The target is a Flavobacteriaceae sequence annotated as 3-isopropylmalate dehydratase, possibly a single domain of that protein. Its binding site is largely helical and rich in aromatic residues, with strands and loops alongside.

Target sequence: MIQIKDKNGENVEVANLTQAIEQADYFRNFAHSDKLFEKFDRKRQAYWQDMYEKLVAISNLDVEQTKK

Starting nanobody sequence: QVQLVESGGGLVQAGGSLRLSCAASGNTLGNYEMGWYRQTPGSQRELVATILIVSVLSAGNTNYVDSVKGRFTISGDNAKNTVYLQMSSLKPEDTAVYYCNLYLFYGSGGSSDAYWGQGTQVTVSS

Residues are numbered sequentially along each chain, not by an antibody scheme. The complexes are computer models, and every outcome is a prediction drawn from them rather than a measurement.

At the start, the binder's CDR2 loop lies against target Val12, Val14, Phe27 and Trp48. CDR3 reaches target Phe30 and His32, while the framework covers target Leu36, Phe37 and Phe40. Each step substitutes binder residues in the reference, meaning the best design so far, and is compared with it.

## Step 1: Positions 33, 54, 57 and 103

Glu33→Ala/Val54→Leu/Leu57→Phe/Tyr103→Gly is predicted to weaken binding. In the reference, Glu33 forms a salt bridge with target Arg44 and a hydrogen bond to His32, while Tyr103 rests against target Phe30 and His32. Alanine and glycine cannot reproduce these side-chain interactions. The variant has no reliable modeled placement, so the starting design stays.

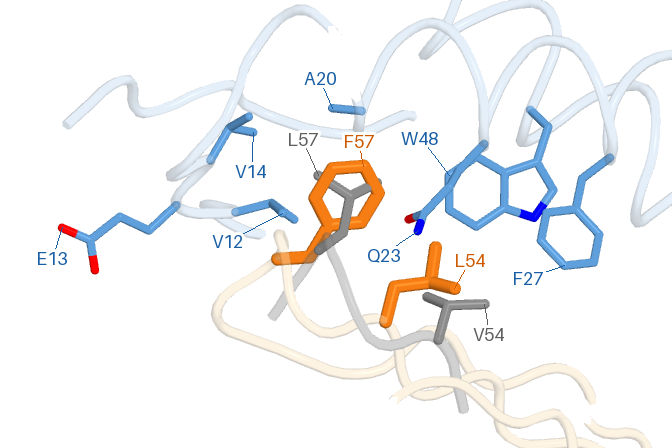
Leu57→Phe and Val54→Leu near target Val12, Phe27 and Trp48, with old side chains gray, new ones orange and target residues blue. Each close-up shows one of several predicted models, with close polar atoms joined by dashes; some don't hold up in repeat predictions, and the text doesn't count them.

## Step 2: Positions 54 and 57

Val54→Leu/Leu57→Phe is predicted to strengthen binding. Leu54 keeps valine's contacts with target Gln23 and Phe27 and adds Trp48. Phe57 keeps target Val12, Val14, Ala20 and Trp48 and extends to Met51 and Leu55. Binder Val56 also gains a backbone hydrogen bond with target Ala15.

The larger side chains probably fill this hydrophobic surface better. The pair becomes the reference, and the setback in step 1 points to the substitutions at 33 or 103.

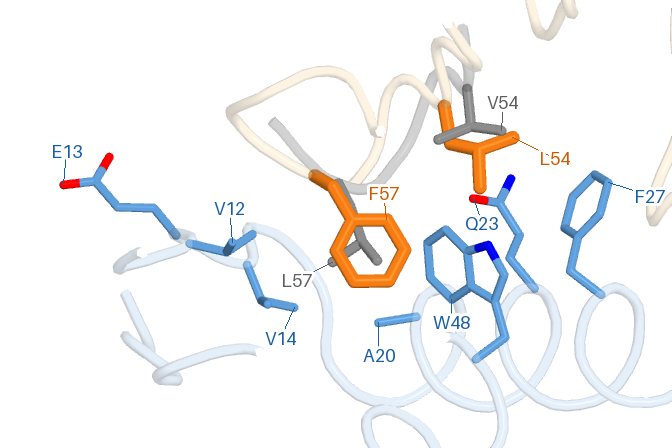
Leu57→Phe and Val54→Leu beside target Val12, Val14, Phe27 and Trp48.

## Step 3: Positions 54 and 57

Leu54→Ser/Phe57→Glu is predicted to be strongly deleterious and is discarded. No dependable arrangement emerges. Both original side chains lie against target Trp48 and its nonpolar neighbors; serine would cover less of that surface, and glutamate would bring a charge that is costly to bury.

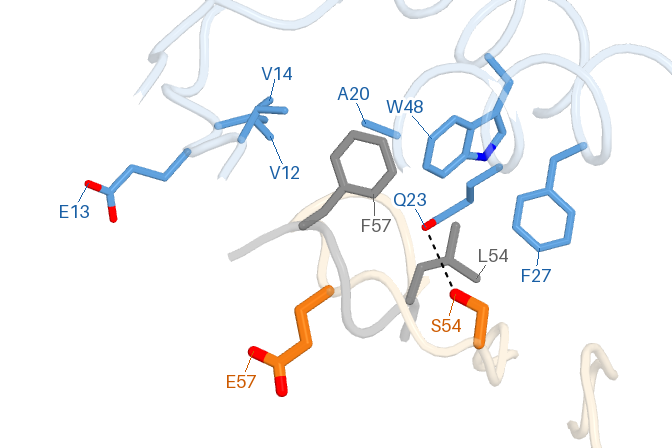
Phe57→Glu and Leu54→Ser near target Val14, Phe27 and Trp48.

## Step 4: Positions 50, 57, 103 and 105

Thr50→Asn/Phe57→Gln/Tyr103→Phe/Phe105→Trp is predicted to destabilize the complex and is dropped. The new contacts cannot be modeled with confidence. Polar glutamine in the hydrophobic pocket is one suspect, but the variant also alters Thr50, against target Phe40, and both CDR3 aromatics beside target Phe30.

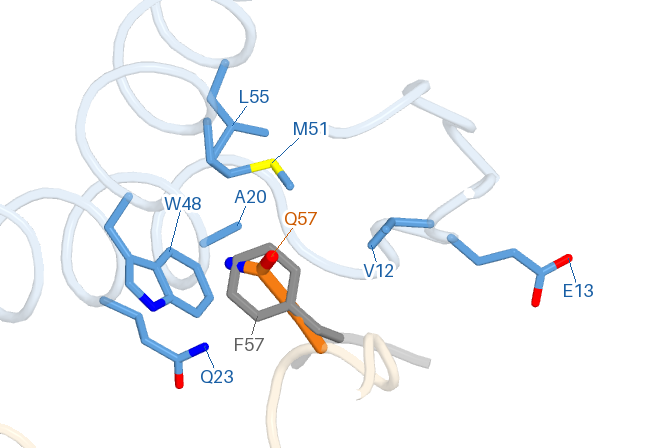
Phe57→Gln among target Val12, Trp48, Met51 and Leu55.

## Step 5: Positions 31, 33, 57 and 109

With Asn31→Thr/Glu33→Thr/Phe57→Ser/Gly109→Leu, binding is predicted to weaken greatly. The placement is uncertain, and the reference stands. Serine would leave much of the Phe57 pocket empty, and threonine cannot replace the salt bridge to target Arg44, though neither effect is isolated.

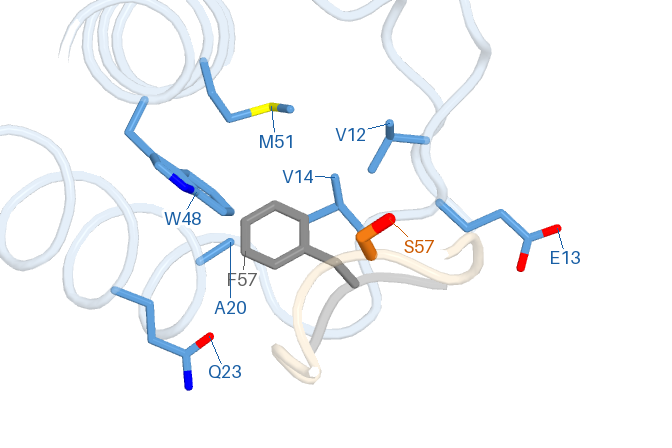
Phe57→Ser facing target Val12, Val14, Trp48 and Met51.

## Step 6: Positions 33, 108, 109 and 111

Glu33→Leu/Ser108→Gly/Gly109→Val/Ser111→Arg is predicted to be beneficial, and all four are carried forward. Leu33 trades glutamate's polar bonds for packing against target Phe30 and Arg44. Val109 replaces a backbone hydrogen bond to target Tyr26 with packing against Gln23 and Tyr26. Gly108 and Arg111 make no lasting contact.

Elsewhere, binder Thr50 and Asn61 gain hydrogen bonds to target Arg44 and Trp48, respectively. Credit belongs to the set, but the salt bridge is evidently dispensable here.

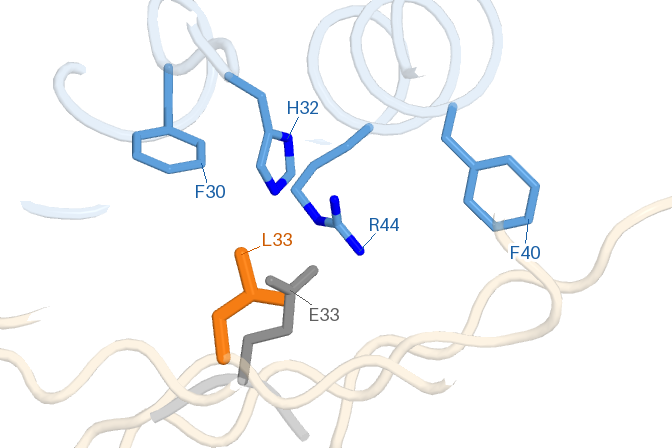
Glu33→Leu beside target Phe30, His32 and Arg44.

## Step 7: Position 57

Phe57→Trp is predicted to weaken binding, so phenylalanine stays. Tryptophan reaches the same pocket residues and adds a hydrogen bond to target Gln23. However, binder Thr50 loses its bond to target Arg44, Asn61 switches its bond from target Trp48 to Tyr47, and Ser58 loses packing against target Glu13. The larger ring may displace its neighbors.

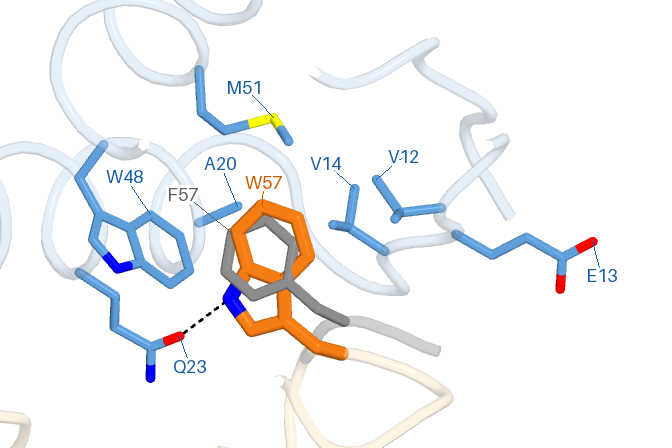
Phe57→Trp among target Val12, Gln23, Trp48 and Met51.

## Step 8: Positions 58 and 105

Ser58→Thr/Phe105→Leu is predicted to destabilize the complex severely and is not kept. In the reference, Ser58 hydrogen-bonds to the backbone of target Glu13, and Phe105 meets target Tyr26 and Phe27. The variant's position is unresolved. Threonine's extra methyl might crowd the strand, or leucine might match the aromatic surface poorly.

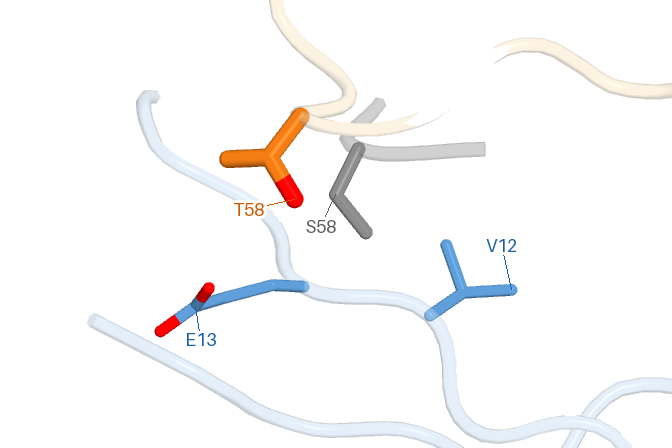
Ser58→Thr beside target Val12 and Glu13.

## Step 9: Positions 56 and 103

Val56→Glu/Tyr103→Gly is predicted to be highly deleterious, leaving the reference in place. No trustworthy geometry results. Val56 sits against target Asn16, Gln19 and Ala20 while its backbone bonds to Ala15. A long, charged side chain may fit badly there, and glycine also removes the ring that meets target His32.

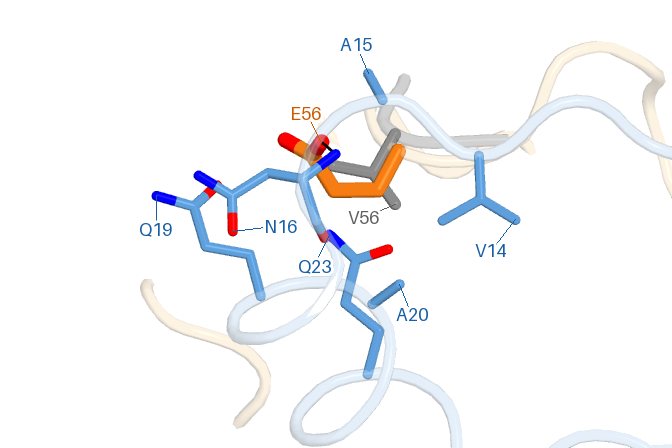
Val56→Glu near target Ala15, Asn16, Gln19 and Ala20.

## Step 10: Positions 103, 107, 109 and 110

For Tyr103→Gly/Gly107→Arg/Val109→Gly/Gly110→Pro, binding is predicted to weaken sharply, and the set is rejected. Gly103 no longer reaches target His32, and Gly109 only grazes target Tyr26, where valine packed. Arg107 finds no stable partner, and Pro110 stays marginal. The binder shifts, losing the hydrogen bonds to target Arg44 and Trp48. Stripping side chains from CDR3 plausibly removes support for the whole interface.

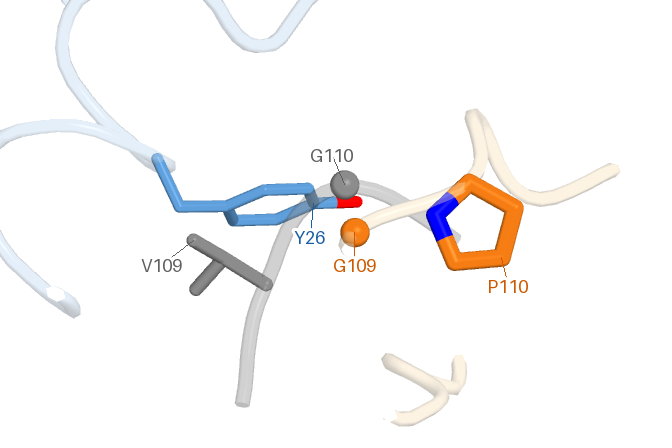
Val109→Gly and Gly110→Pro near target Tyr26, with the old binder superimposed on the new pose.

## Step 11: Positions 31 and 109

Asn31→Thr/Val109→Glu is predicted to destabilize the complex greatly and is set aside. Asn31 only brushes target Gln23, whereas Val109 packs against Gln23 and Tyr26. Glutamate would replace that nonpolar contact with a negative charge near target Glu22, a possible explanation that the uncertain model cannot confirm.

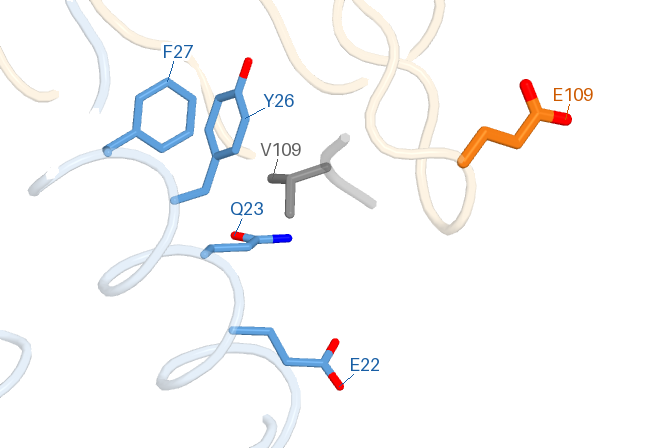
Val109→Glu near target Glu22, Gln23 and Tyr26, with the variant superimposed on the earlier pose.

## Step 12: Positions 31 and 54

Asn31→Gln/Leu54→Asp is predicted to be strongly deleterious and is not retained. The binder cannot be placed reliably. The change at 31 is conservative and peripheral, so suspicion falls on putting a carboxylate where leucine meets target Phe27 and Trp48.

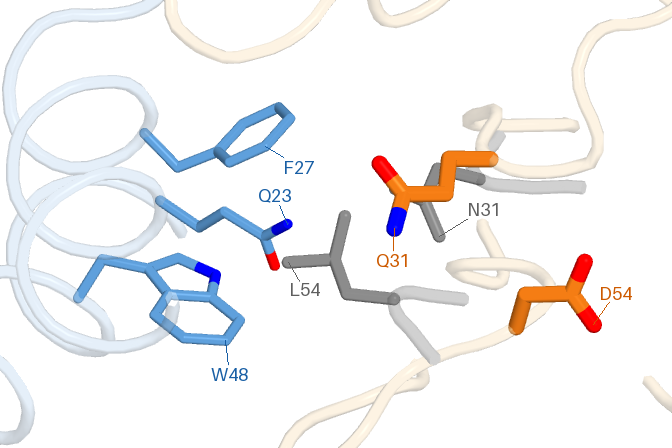
Leu54→Asp and Asn31→Gln near target Gln23, Phe27 and Trp48, with the variant superimposed on the earlier pose.

## Step 13: Positions 54 and 59

Leu54→Thr/Ala59→Glu is predicted to weaken binding substantially, so the reference holds. Again the geometry is uncertain. Threonine offers target Phe27 and Trp48 a shorter, more polar side chain, while glutamate adds charge where alanine skims target Val12. Either could contribute.

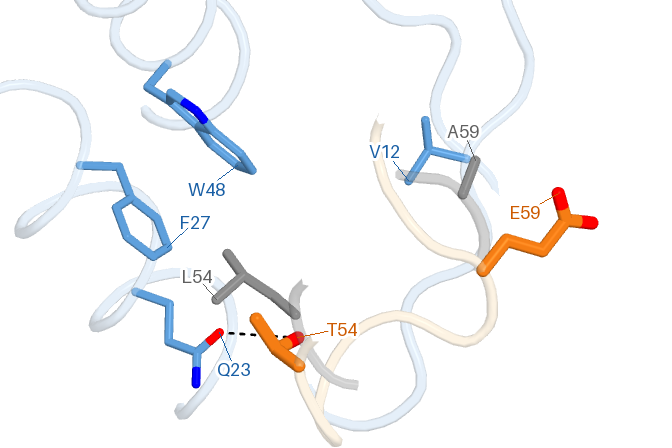
Leu54→Thr and Ala59→Glu near target Val12, Phe27 and Trp48.

## Step 14: Positions 34 and 110

Met34→Ala/Gly110→Arg is predicted to strengthen binding greatly and becomes the reference. Neither new side chain touches the target consistently, and the faint contact between Gly110 and target Tyr26 disappears. The visible gain is that binder Arg111 now lies against target Phe30. The loops may settle differently, but the contacts do not explain so large an effect.

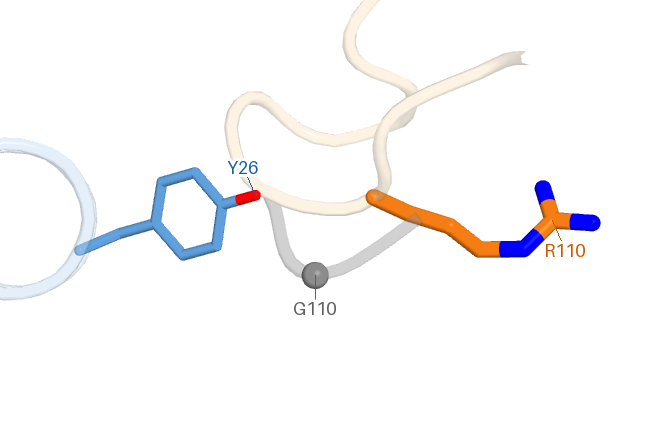
Gly110→Arg near target Tyr26.

## Step 15: Position 107

Gly107→Leu is predicted to be neutral and is not adopted. Glycine scarcely reaches target Gln23, whereas leucine covers Gln23, Tyr26 and Phe27. Framework contacts rearrange, however, while binder Leu33 loses target Phe30 and Leu54 loses target Gln23. The gains and losses may simply cancel.

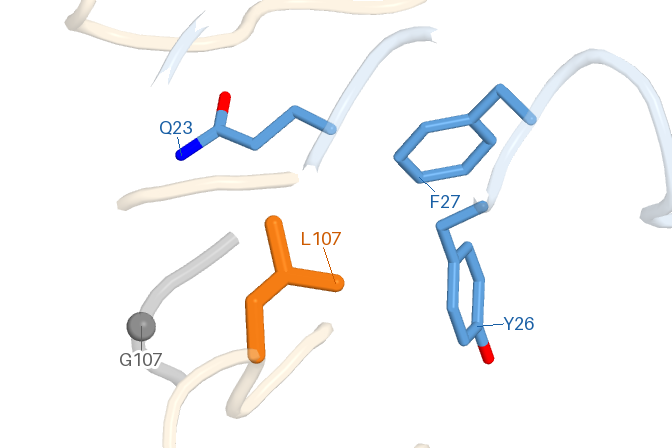
Gly107→Leu against target Gln23, Tyr26 and Phe27.

## Step 16: Position 111

Arg111→Thr is predicted to destabilize the complex, so arginine remains. Threonine loses the contact with target Phe30, and binder Val109 loses target Tyr26. Arginine's long side chain probably helps hold CDR3 against these rings.

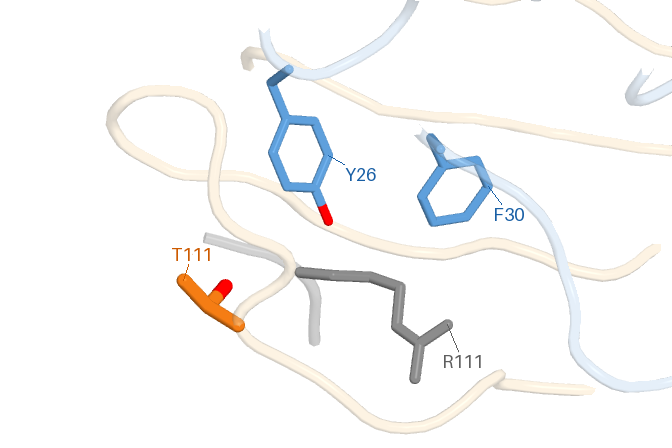
Arg111→Thr near target Tyr26 and Phe30.

## Step 17: Position 103

Tyr103→Glu is predicted to be beneficial and is carried forward. Tyrosine packs against target His32, whereas glutamate hydrogen-bonds to it. Binder Arg45 gains target Leu36, although Leu33 loses target Phe30 and Leu54 loses target Gln23. A carboxylate can accept a hydrogen bond from histidine, which may explain why it suits this spot; glycine offers neither bonding nor packing.

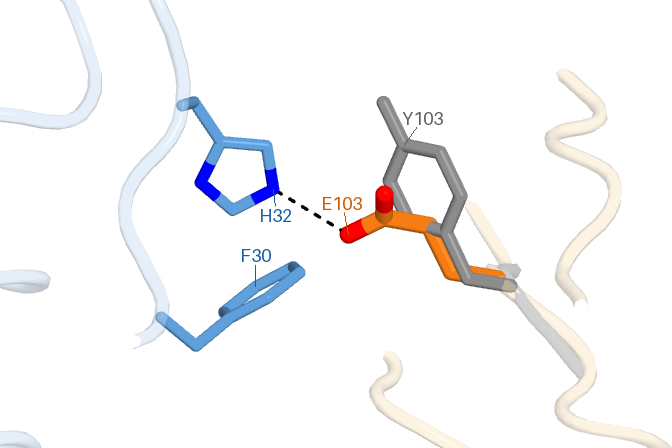
Tyr103→Glu beside target Phe30 and His32.

## Step 18: Positions 50 and 52

Thr50→Asn/Leu52→Val is predicted to be severely deleterious and is discarded. Asn50 makes only glancing contact with target Phe40, where threonine packed. Val52 still reaches target Phe27 and Trp48, but with a smaller side chain. Looser packing in the middle of the interface is a plausible cause.

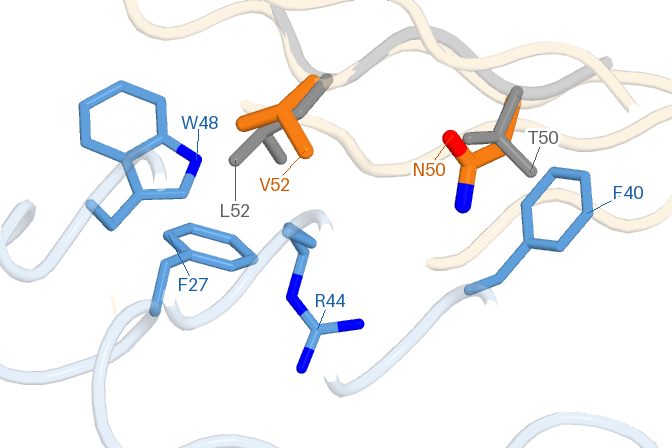
Leu52→Val and Thr50→Asn near target Phe27, Phe40 and Trp48.

## Step 19: Positions 31, 57, 58 and 103

Asn31→Asp/Phe57→Leu/Ser58→Asp/Glu103→Asp is predicted to weaken binding greatly and is rejected. Asp103 keeps the bond to target His32, while Asp31 makes no lasting contact. Leu57 gains a backbone bond to target Gln23 but falls short of Leu55. Asp58 loses serine's hold on target Glu13, perhaps through charge repulsion, and binder Val56 loses its backbone bond to target Ala15. CDR2 appears to loosen from the strand.

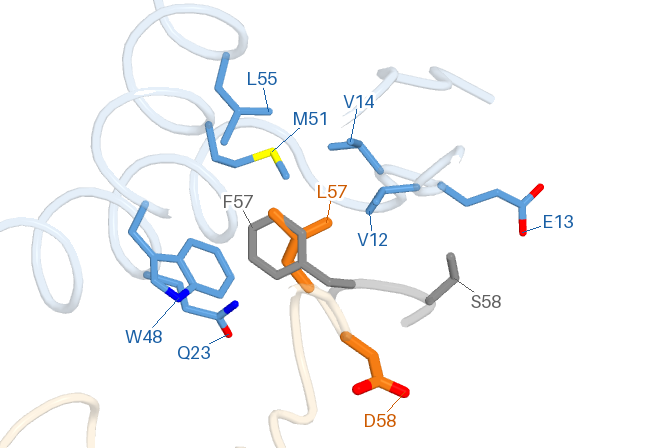
Phe57→Leu and Ser58→Asp near target Glu13, Trp48, Met51 and Leu55.

## The final design and the target's preferences

The best design comes from step 17. It carries Glu33→Leu/Met34→Ala/Val54→Leu/Leu57→Phe/Tyr103→Glu/Ser108→Gly/Gly109→Val/Gly110→Arg/Ser111→Arg and is predicted, with a confidently modeled interface, to bind far more strongly than the start.

Final sequence: QVQLVESGGGLVQAGGSLRLSCAASGNTLGNYLAGWYRQTPGSQRELVATILILSVFSAGNTNYVDSVKGRFTISGDNAKNTVYLQMSSLKPEDTAVYYCNLELFYGGVRRSDAYWGQGTQVTVSS

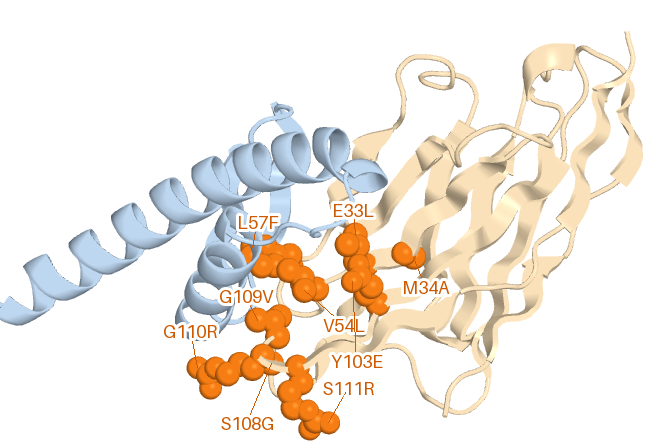
The final complex, with the target pale blue, the binder pale orange and side chains that differ from the start as orange spheres.

The predictions favor a hydrophobic CDR2: leucines at 52 and 54 against target Phe27 and Trp48, and phenylalanine at 57 in the pocket running from target Val12 to Leu55. Beside them, compact Val56 and Ser58 hydrogen-bond to the target backbone at Ala15 and Glu13. Binder Thr50 and the framework cover target Phe40.

Around this core, the models favor Leu33 against target Arg44, nonpolar Phe105 and Val109 against target Tyr26 and Phe27, a hydrogen-bond acceptor at 103 for target His32, and arginine at 111. Ala34 and Arg110 are favored as a pair, for unclear reasons.

The predictions argue against tryptophan at 57 and gain nothing from leucine at 107. With less certainty, because these substitutions come in groups, they also disfavor polar residues at 54 or 57, acidic ones at 56, 58 or 109, glycine at 103, and Asn50 combined with a shorter side chain at 52.